# Mutating a nanobody against an eL8/eL30/eS12/Gadd45 domain protein

The starting design is a nanobody that sets all three CDR loops against its target, a ribosomal protein eL8/eL30/eS12/Gadd45 domain-containing protein.

Starting nanobody: QVQLQESGGGLVQPGGSLRLSCAASGFTFSDYWMYWVRQAPEKGLEWVSTIKSDFSDSYYKESVKGRFTVSRDNAKNTLYLQMNSLKPEDAAQYYCATNSAIIQNIGFAYRGQGTQVTVSS

Target: MTASEQQILNLLGLARRARQITAGEGLVLKSIRNHQAKLVFLAADAGHSTVKQFINKCNYYEIPLICRFNKAELSQAIGQARTVVAVEQAGFAKRMIELSNDVEETTK

In silico complex, binder last:
């Protein structure tokens, strides 16, 4: 896990404590449809139908989607077992998106 | 220095087929989900397809489902897009990308120069 990835998970924990997230498939779908979600996290180990559903919904509503973290990592960050999490505050979302633009480079 | 290089574009008639390739280097390709995105003139960046790092699943924009097939060869660090039954609406510059943020009109941190697909009678 990179430093930027750890920073994203730390920010997700802060956003949760600030009551700026919602979690769970049904609540996140509602947040997307009501234009409250600013960024969605989807566990990389989620099942096929869940991934398909959220990729399609986030794409339709033009909401950024991060798939870099598994369920264990997301659940630890927010203190509850969840496959899908929405960030509902733009400032948190913008910072997390900026951090997510890193890819771990290899050294030859 | 992450590098992505697309190839395989060209001019085809409606109903034709093309196979795009994306050569990747500078990162551990097998650890990352890979994406195909496209951009037509006058339009923003549009998501086309996604494939998981371990080949277990792939996902498609509804308008291309059944016509396009994404695949990858992790031993060759290469991503592919087989495009069949091409329509004029598929004409665009096609990019492969890697990034955790998947969305139209939001940039990917790493993408190649693109390869042009033109569909005309």
């Amino acid at each position: 896990m990179t430093a930027s990835e750890q920073q994203i998970l730390n920010l997700l924990g802060l956003a949760r404590r600030a009551r700026q997230i919602t979690a769970g498939e049904g609540l996140v779908l509602k947040s997307i449809r009501n234009h409250q979600a600013k960024l969605v996290f989807l566990a990389a180990d989620a099942g096929h139908s869940t991934v398909k559903q959220f990729i399609n919904k986030c794409n339709y509503y033009e909401i950024p989607l991060i798939c870099r973290f598994n369920k264990a990592e997301l659940s630890q960050a927010i203190g509850q077992a969840r496959t899908v999490v929405a960030v509902e505050q733009a400032g948190f979302a913008k910072r997390m998106i900026e951090l997510s633009n890193d890819v771990e480079e290899t050294t030859k | 220095q992450v590098q992505l290089q697309e190839s395989g574009g060209g001019l085809v008639q409606p109903g034709g087929s093309l196979r795009l390739s994306c050569a990747a280097s500078g990162f551990t390709f097998s650890d990352y989900w890979m994406y195909w995105v496209r951009q037509a003139p006058e339009k923003g960046l549009e998501w086309v397809s996604t494939i998981k790092s371990d080949f277990s699943d792939s996902y498609y924009k509804e308008s291309v489902k059944g016509r396009f097939t994404v695949s990858r060869d992790n031993a060759k660090n290469t991503l592919y897009l087989q495009m069949n039954s091409l329509k004029p609406e598929d004409a665009a510059q096609y990019y492969c990308a890697t990034n955790s943020a998947i969305i139209q009109n939001i940039g990917f941190a790493y993408r190649g120069q693109g390869t042009q697909v033109t569909v005309s009678s």

Numbering is sequential along each chain, without an antibody scheme. CDR1 lies along the target's tail, from Val103 to Thr106, and CDR2 meets the target helix bearing His48 and Val51. CDR3 pairs its backbone with target Leu65 and Cys67. All structures and changes in binding here are predictions, with nothing measured. Each round mutates the current lead, the best nanobody so far.

1. Ala101 in CDR3 only grazes target Leu65 and Ser100, so what does Ala101Leu do? It makes a far poorer predicted binder. No reliable pose emerges, but a larger side chain may be hard to fit where the two backbones pair.

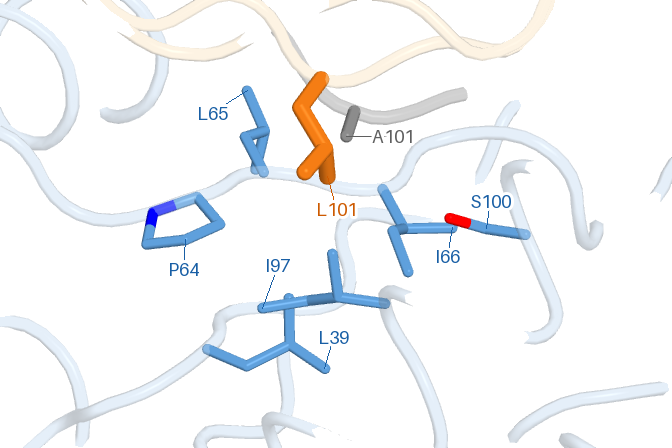
Ala101Leu is shown with the old side chain gray, the new one orange, and target residues, including Leu65 and Ser100, blue. These views use one predicted model apiece and draw its polar contacts as dashes; a bond that most other predictions lack is treated as absent in the text.

2. In CDR1, Phe27 rests on target Val103, while Tyr32 lies against target Arg68 and Val103 and hydrogen-bonds to the backbone of target Glu104. How do Phe27Tyr and Tyr32Asp fare together? The pair is computed to be strongly unfavorable. The variant cannot be placed with confidence, and although losing the Tyr32 ring is a plausible cause, either mutation could contribute.

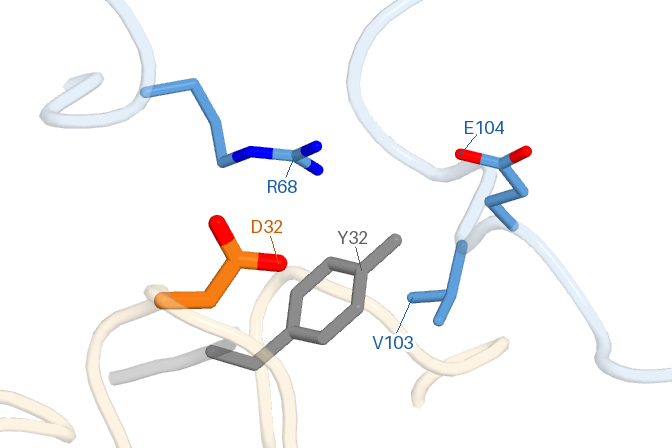
Tyr32Asp is laid onto the earlier pose beside target Arg68, Val103 and Glu104.

3. Phe55 in CDR2 has no lasting target contact, and Ala101 has only faint ones. What if Phe55Gly accompanies Ala101Leu? Binding is predicted to be weaker than for the current lead. Leu101 meets target Leu65 through packing and a backbone hydrogen bond, but binder Ser100 loses its backbone bond to target Cys67, and Tyr32 its bond to target Glu104. Accommodating leucine may shift the loop, at a cost that new contacts from binder Asn99 do not repay.

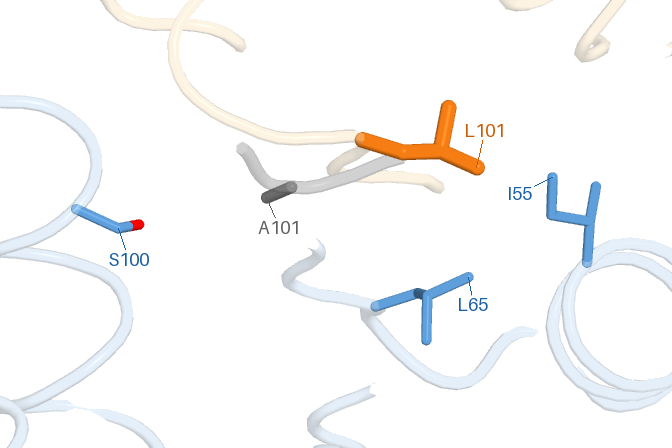
Ala101Leu appears with target Ile55, Leu65 and Ser100.

4. Asp57 in CDR2 touches and hydrogen-bonds to target His48, and Ala101 sits near target Leu65. What follows from Asp57Asn with Ala101Tyr? By the model, this variant is much less likely to bind. It has no dependable pose, so crowding by tyrosine and loss of the charge beside the histidine both remain possible reasons.

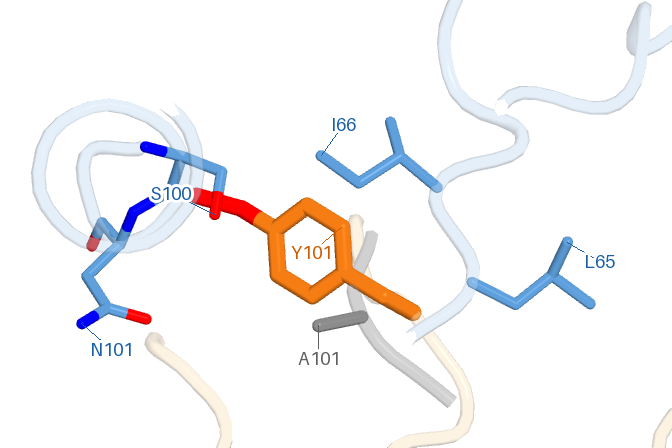
Ala101Tyr is drawn among target Leu65, Ile66, Ser100 and Asn101.

5. Binder Ser100 pairs backbones with target Cys67, touches target Arg68 and hydrogen-bonds to the backbone of the target's own Ser100. What is the effect of Ser100Asp? The result is far inferior by the score, with no trustworthy pose. Despite the nearby arginine, a carboxylate may be poorly suited to a close fit against backbone carbonyls.

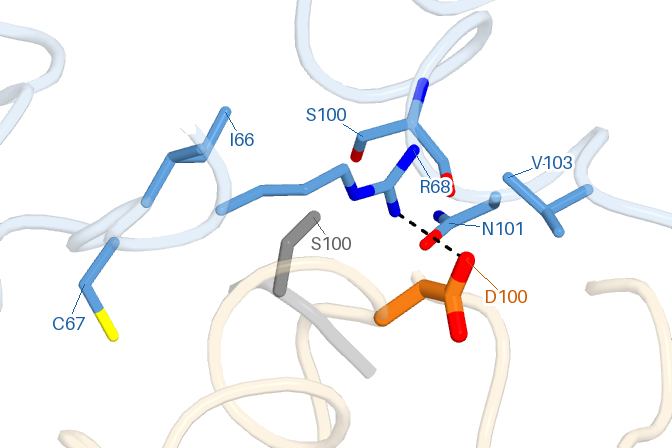
Ser100Asp is shown near target Cys67, Arg68 and Ser100.

6. Tyr32 spans target Arg68, Val103 and Glu104. How does Tyr32Thr compare with the current lead? It is predicted to bind far more weakly. No convincing complex results, and threonine is probably too short to supply either the ring's packing or the hydrogen bond at its tip.

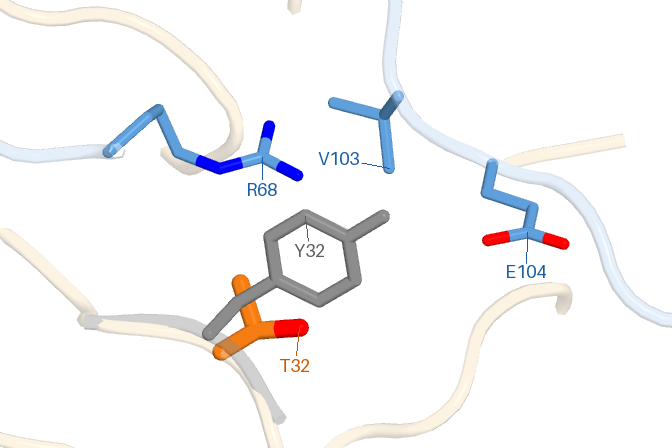
Tyr32Thr is overlaid on the earlier pose with target Arg68, Val103 and Glu104.

7. Binder Ser100 adjoins target Cys67 and Arg68, and binder Tyr110 leans on target Val103. What comes of Ser100Tyr plus Tyr110Lys? Together they give a much poorer predicted binder, whose placement is uncertain. Tyrosine may crowd the paired backbones, and lysine may cover the valine less well than a ring does.

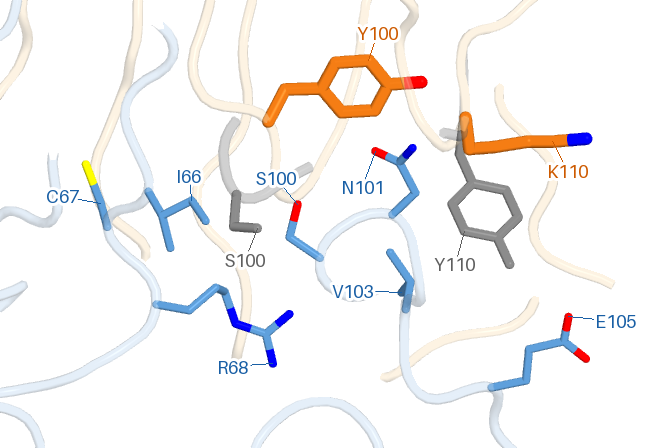
Ser100Tyr and Tyr110Lys are laid onto the earlier pose near target Cys67, Arg68 and Val103.

8. Trp33 in CDR1 covers target Ala44, Val51 and Cys67. What happens with Trp33Asn? The mutation is computed to be highly unfavorable, leaving the starting design as the current lead. There is no firm pose, but a small polar amide would presumably leave this nonpolar patch poorly covered.

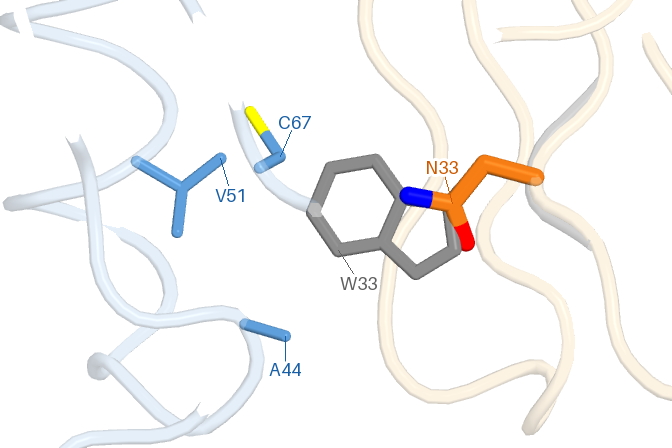
Trp33Asn is set on the earlier pose beside target Ala44, Val51 and Cys67.

9. Asp31 in CDR1 makes no consistent target contact, while Ile106 in CDR3 rests against target Pro64. What do Asp31Arg and Ile106Pro bring? The variant is predicted to bind much more tightly and becomes the current lead, carrying both mutations forward. Arg31 forms salt bridges with target Glu5 and Glu104, and binder Thr28 gains hydrogen bonds to that same Glu104. Pro106 has no persistent contact. Swapping a negative charge for a positive one beside two glutamates is the likeliest explanation, though neither mutation is tested alone.

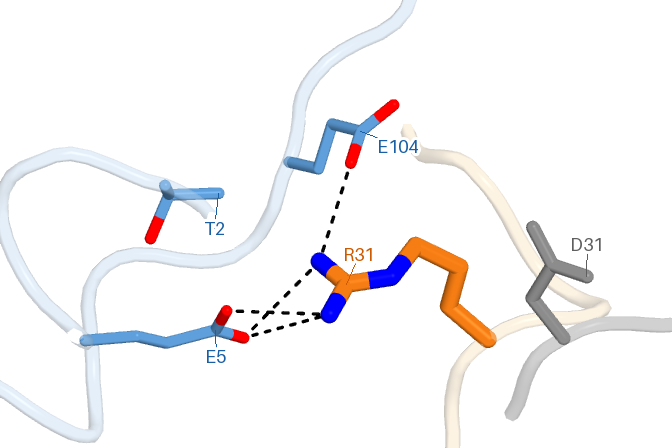
Asp31Arg appears with target Thr2, Glu5 and Glu104.

10. With Trp33 still against target Ala44, Val51 and Cys67, how does Trp33Ile fare? By the score it is far inferior to the current lead, and no reliable pose is found. Nonpolar character alone seems insufficient, suggesting that the patch needs the broad, flat indole ring.

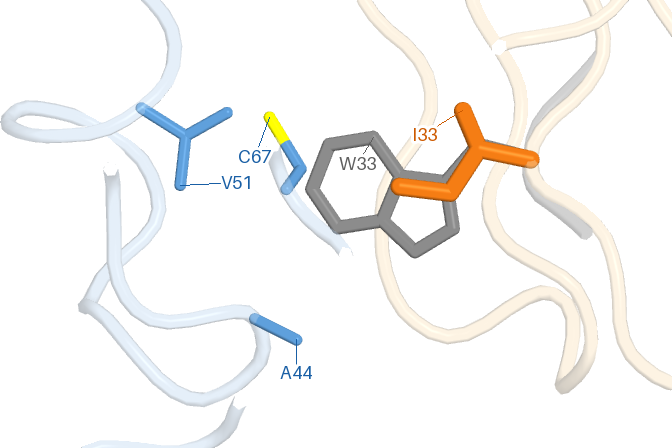
Trp33Ile is overlaid on the earlier pose with target Ala44, Val51 and Cys67.

11. In the current lead, Ile102 of CDR3 holds no stable contact with the target. What does Ile102Leu do? Predicted binding is about the same, so isoleucine stays. Leu102 nestles against target Pro64 and Ile97 and pairs backbones with target Leu65, while binder Ile103 loses contact with target Asn59. These shifts may roughly cancel.

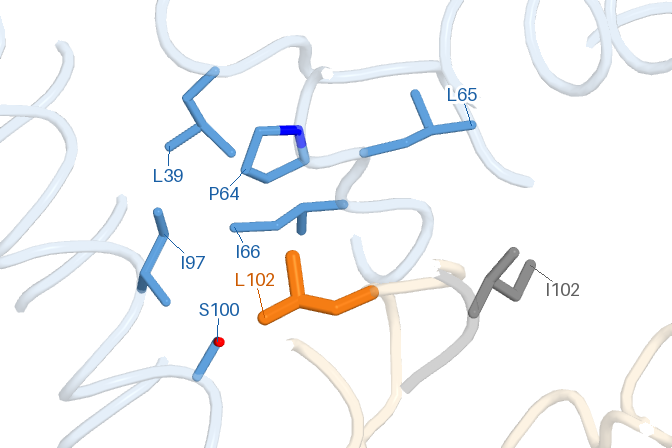
Ile102Leu is shown near target Pro64, Leu65 and Ile97, with the old binder laid onto the new pose.

12. Gly26 in CDR1 shares a backbone hydrogen bond with target Thr106, and Trp33 covers the patch around target Val51. What results from Gly26Asn with Trp33Met? Binding becomes much less likely, by the model. The pose is unresolved, but losing the indole is a reasonable suspect given rounds 8 and 10.

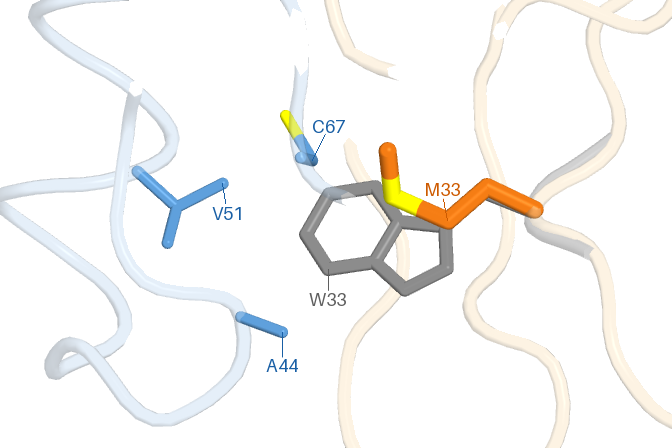
Trp33Met is placed on the earlier pose beside target Ala44, Val51 and Cys67.

13. Gly26 bonds to target Thr106, while Ser58 in CDR2 just brushes target His48. How do Gly26Thr and Ser58Asn perform? They make a far poorer predicted binder. Thr26 keeps the backbone bond, Asn58 still skims the histidine, and a few contacts appear elsewhere, so the contacts do not explain the drop.

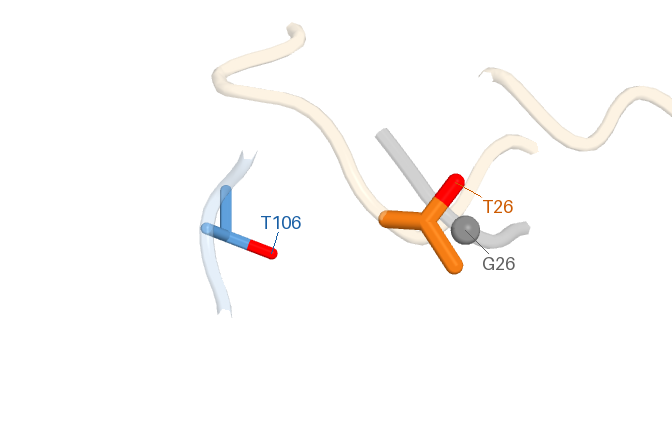
Gly26Thr is drawn with target Thr106.

14. Gly26 and Asp57 hydrogen-bond to target Thr106 and His48, respectively. What about Gly26Asn with Asp57Met? This combination is predicted to bind much more weakly. Asn26 makes only glancing contact with the tail, Met57 touches the histidine without a hydrogen bond, and binder Thr28 loses a bond to target Glu104. Lost polar contacts at either site could be responsible.

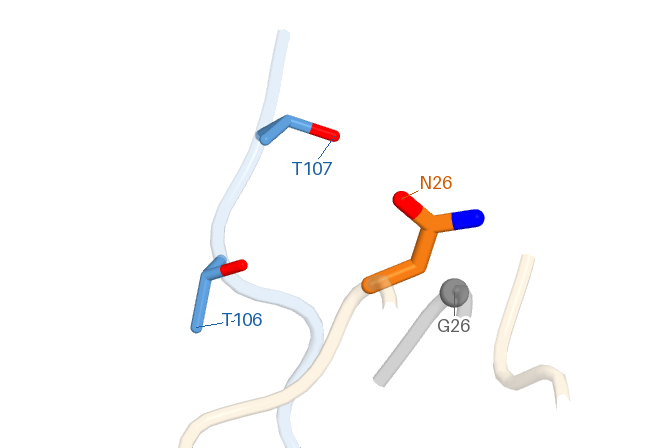
Gly26Asn appears beside target Thr106 and Thr107.

15. Phe55 still has no lasting partner on the target. What does Phe55Gly do by itself? It gives a better predicted binder and is carried forward in the current lead. Gly55 makes no steady contact either, but binder Lys52 gains a hydrogen bond to the backbone of target Ala46. Glycine may let CDR2 settle more comfortably, and the result points to Ala101Leu as the liability in round 3.

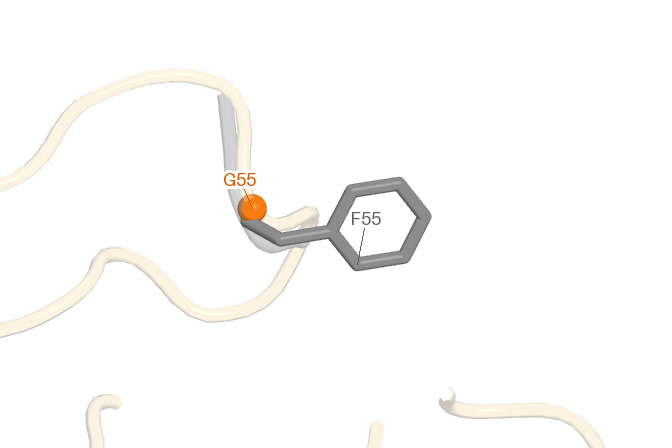
Phe55Gly is shown with no target residue close enough to draw.

16. Asn99 in CDR3 hydrogen-bonds to target Arg68 and the backbone of target Ser100. Tyr110 bonds to the backbone of target Asn101 and lies on target Val103. What follows from Asn99Arg and Tyr110Asp? The pair is computed to be very unfavorable. The nanobody adopts a different pose, in which neither new residue holds a contact. Repulsion from target Arg68 and loss of the ring on the valine may both play a part.

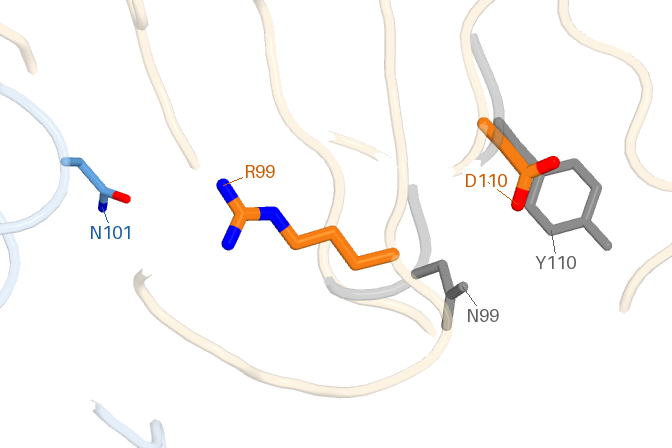
Asn99Arg and Tyr110Asp are shown with target Asn101, the old binder laid onto the new pose.

17. Phe27 rests on target Val103, while Gln104 in CDR3 touches target Asn59 and Glu62, hydrogen-bonding to the former. How does Phe27Asn with Gln104Tyr compare? It is greatly inferior by the score. Asn27 has no stable contact, Tyr104 retains only the glutamate contact, and binder Gly26 and Thr28 lose their bonds to the tail's backbone. The phenyl ring may help hold CDR1 against the tail, although the lost glutamine bond could also matter.

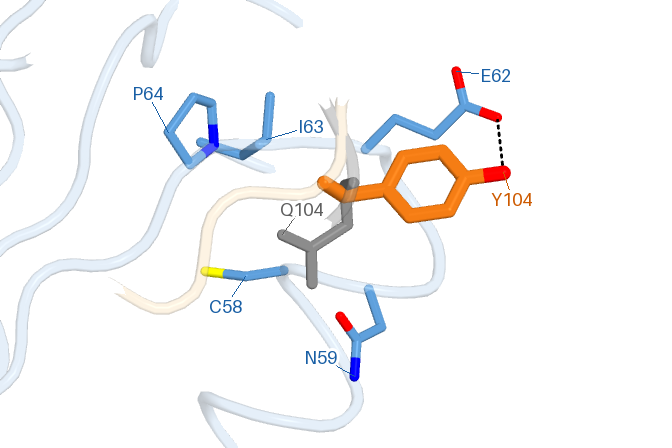
Gln104Tyr is drawn near target Asn59, Glu62 and Pro64.

18. Gly26 pairs backbones with target Thr106. What happens when Gly26Asn comes alone? Predicted binding is essentially unchanged, and glycine stays. Asn26 preserves the bond, which needs no side chain. This suggests that Trp33Met and Asp57Met drive the losses in rounds 12 and 14, though those variants also lack Phe55Gly.

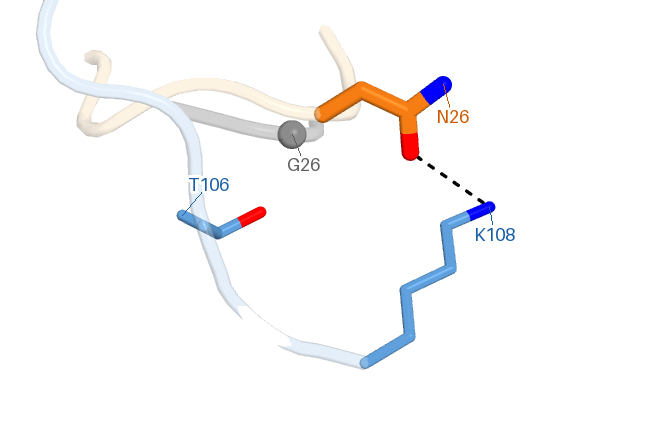
Gly26Asn is shown with target Thr106 and Lys108.

19. Phe27 contacts target Val103, and Ala101 now shares a backbone hydrogen bond with target Leu65. What do Phe27Arg and Ala101Met produce? The model finds this variant far less likely to bind. Arg27 has no regular partner, and binder Gly26 and Thr28 again lose their backbone bonds. Met101 reaches target Pro64 and Ile97 but gives up its own backbone bond. Either mutation could be costly, as both echo earlier losses.

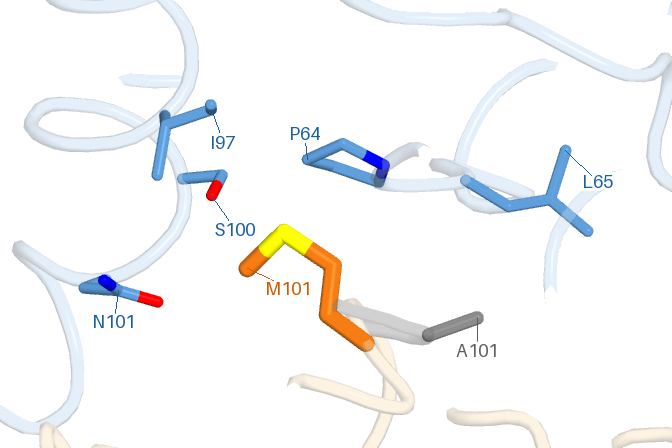
Ala101Met appears among target Pro64, Leu65 and Ile97.

The best design overall is that of round 15, which carries Asp31Arg, Phe55Gly and Ile106Pro and is predicted to bind far more tightly than the start.

Final nanobody: QVQLQESGGGLVQPGGSLRLSCAASGFTFSRYWMYWVRQAPEKGLEWVSTIKSDGSDSYYKESVKGRFTVSRDNAKNTLYLQMNSLKPEDAAQYYCATNSAIIQNPGFAYRGQGTQVTVSS

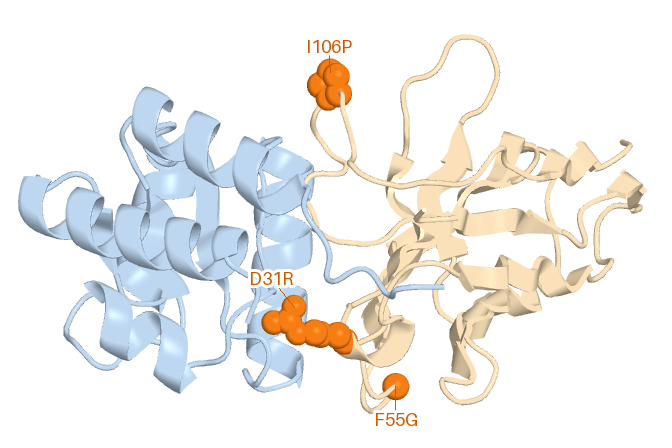
The whole final complex has the target in pale blue, the binder in pale orange, and side chains that differ from the start as orange spheres.

Against this target, the predictions favor an aromatic CDR1: tryptophan at 33 over target Ala44, Val51 and Cys67, tyrosine at 32 against target Arg68 and Val103, and probably phenylalanine at 27. They also favor arginine at 31, facing target Glu5 and Glu104, at least alongside proline at 106. In CDR2 they prefer glycine to phenylalanine at 55 and appear to favor aspartate at 57 as a partner for target His48.

In CDR3, the predictions favor small residues at 100 and 101, where the loop meets the target's backbone. Binder Asn99, Gln104 and Tyr110 supply hydrogen bonds that seem worth keeping, though the evidence comes from paired mutations. The changes to avoid, by the model, are stripping the CDR1 rings, adding bulk at 101, and placing a negative charge, or possibly a large ring, at 100.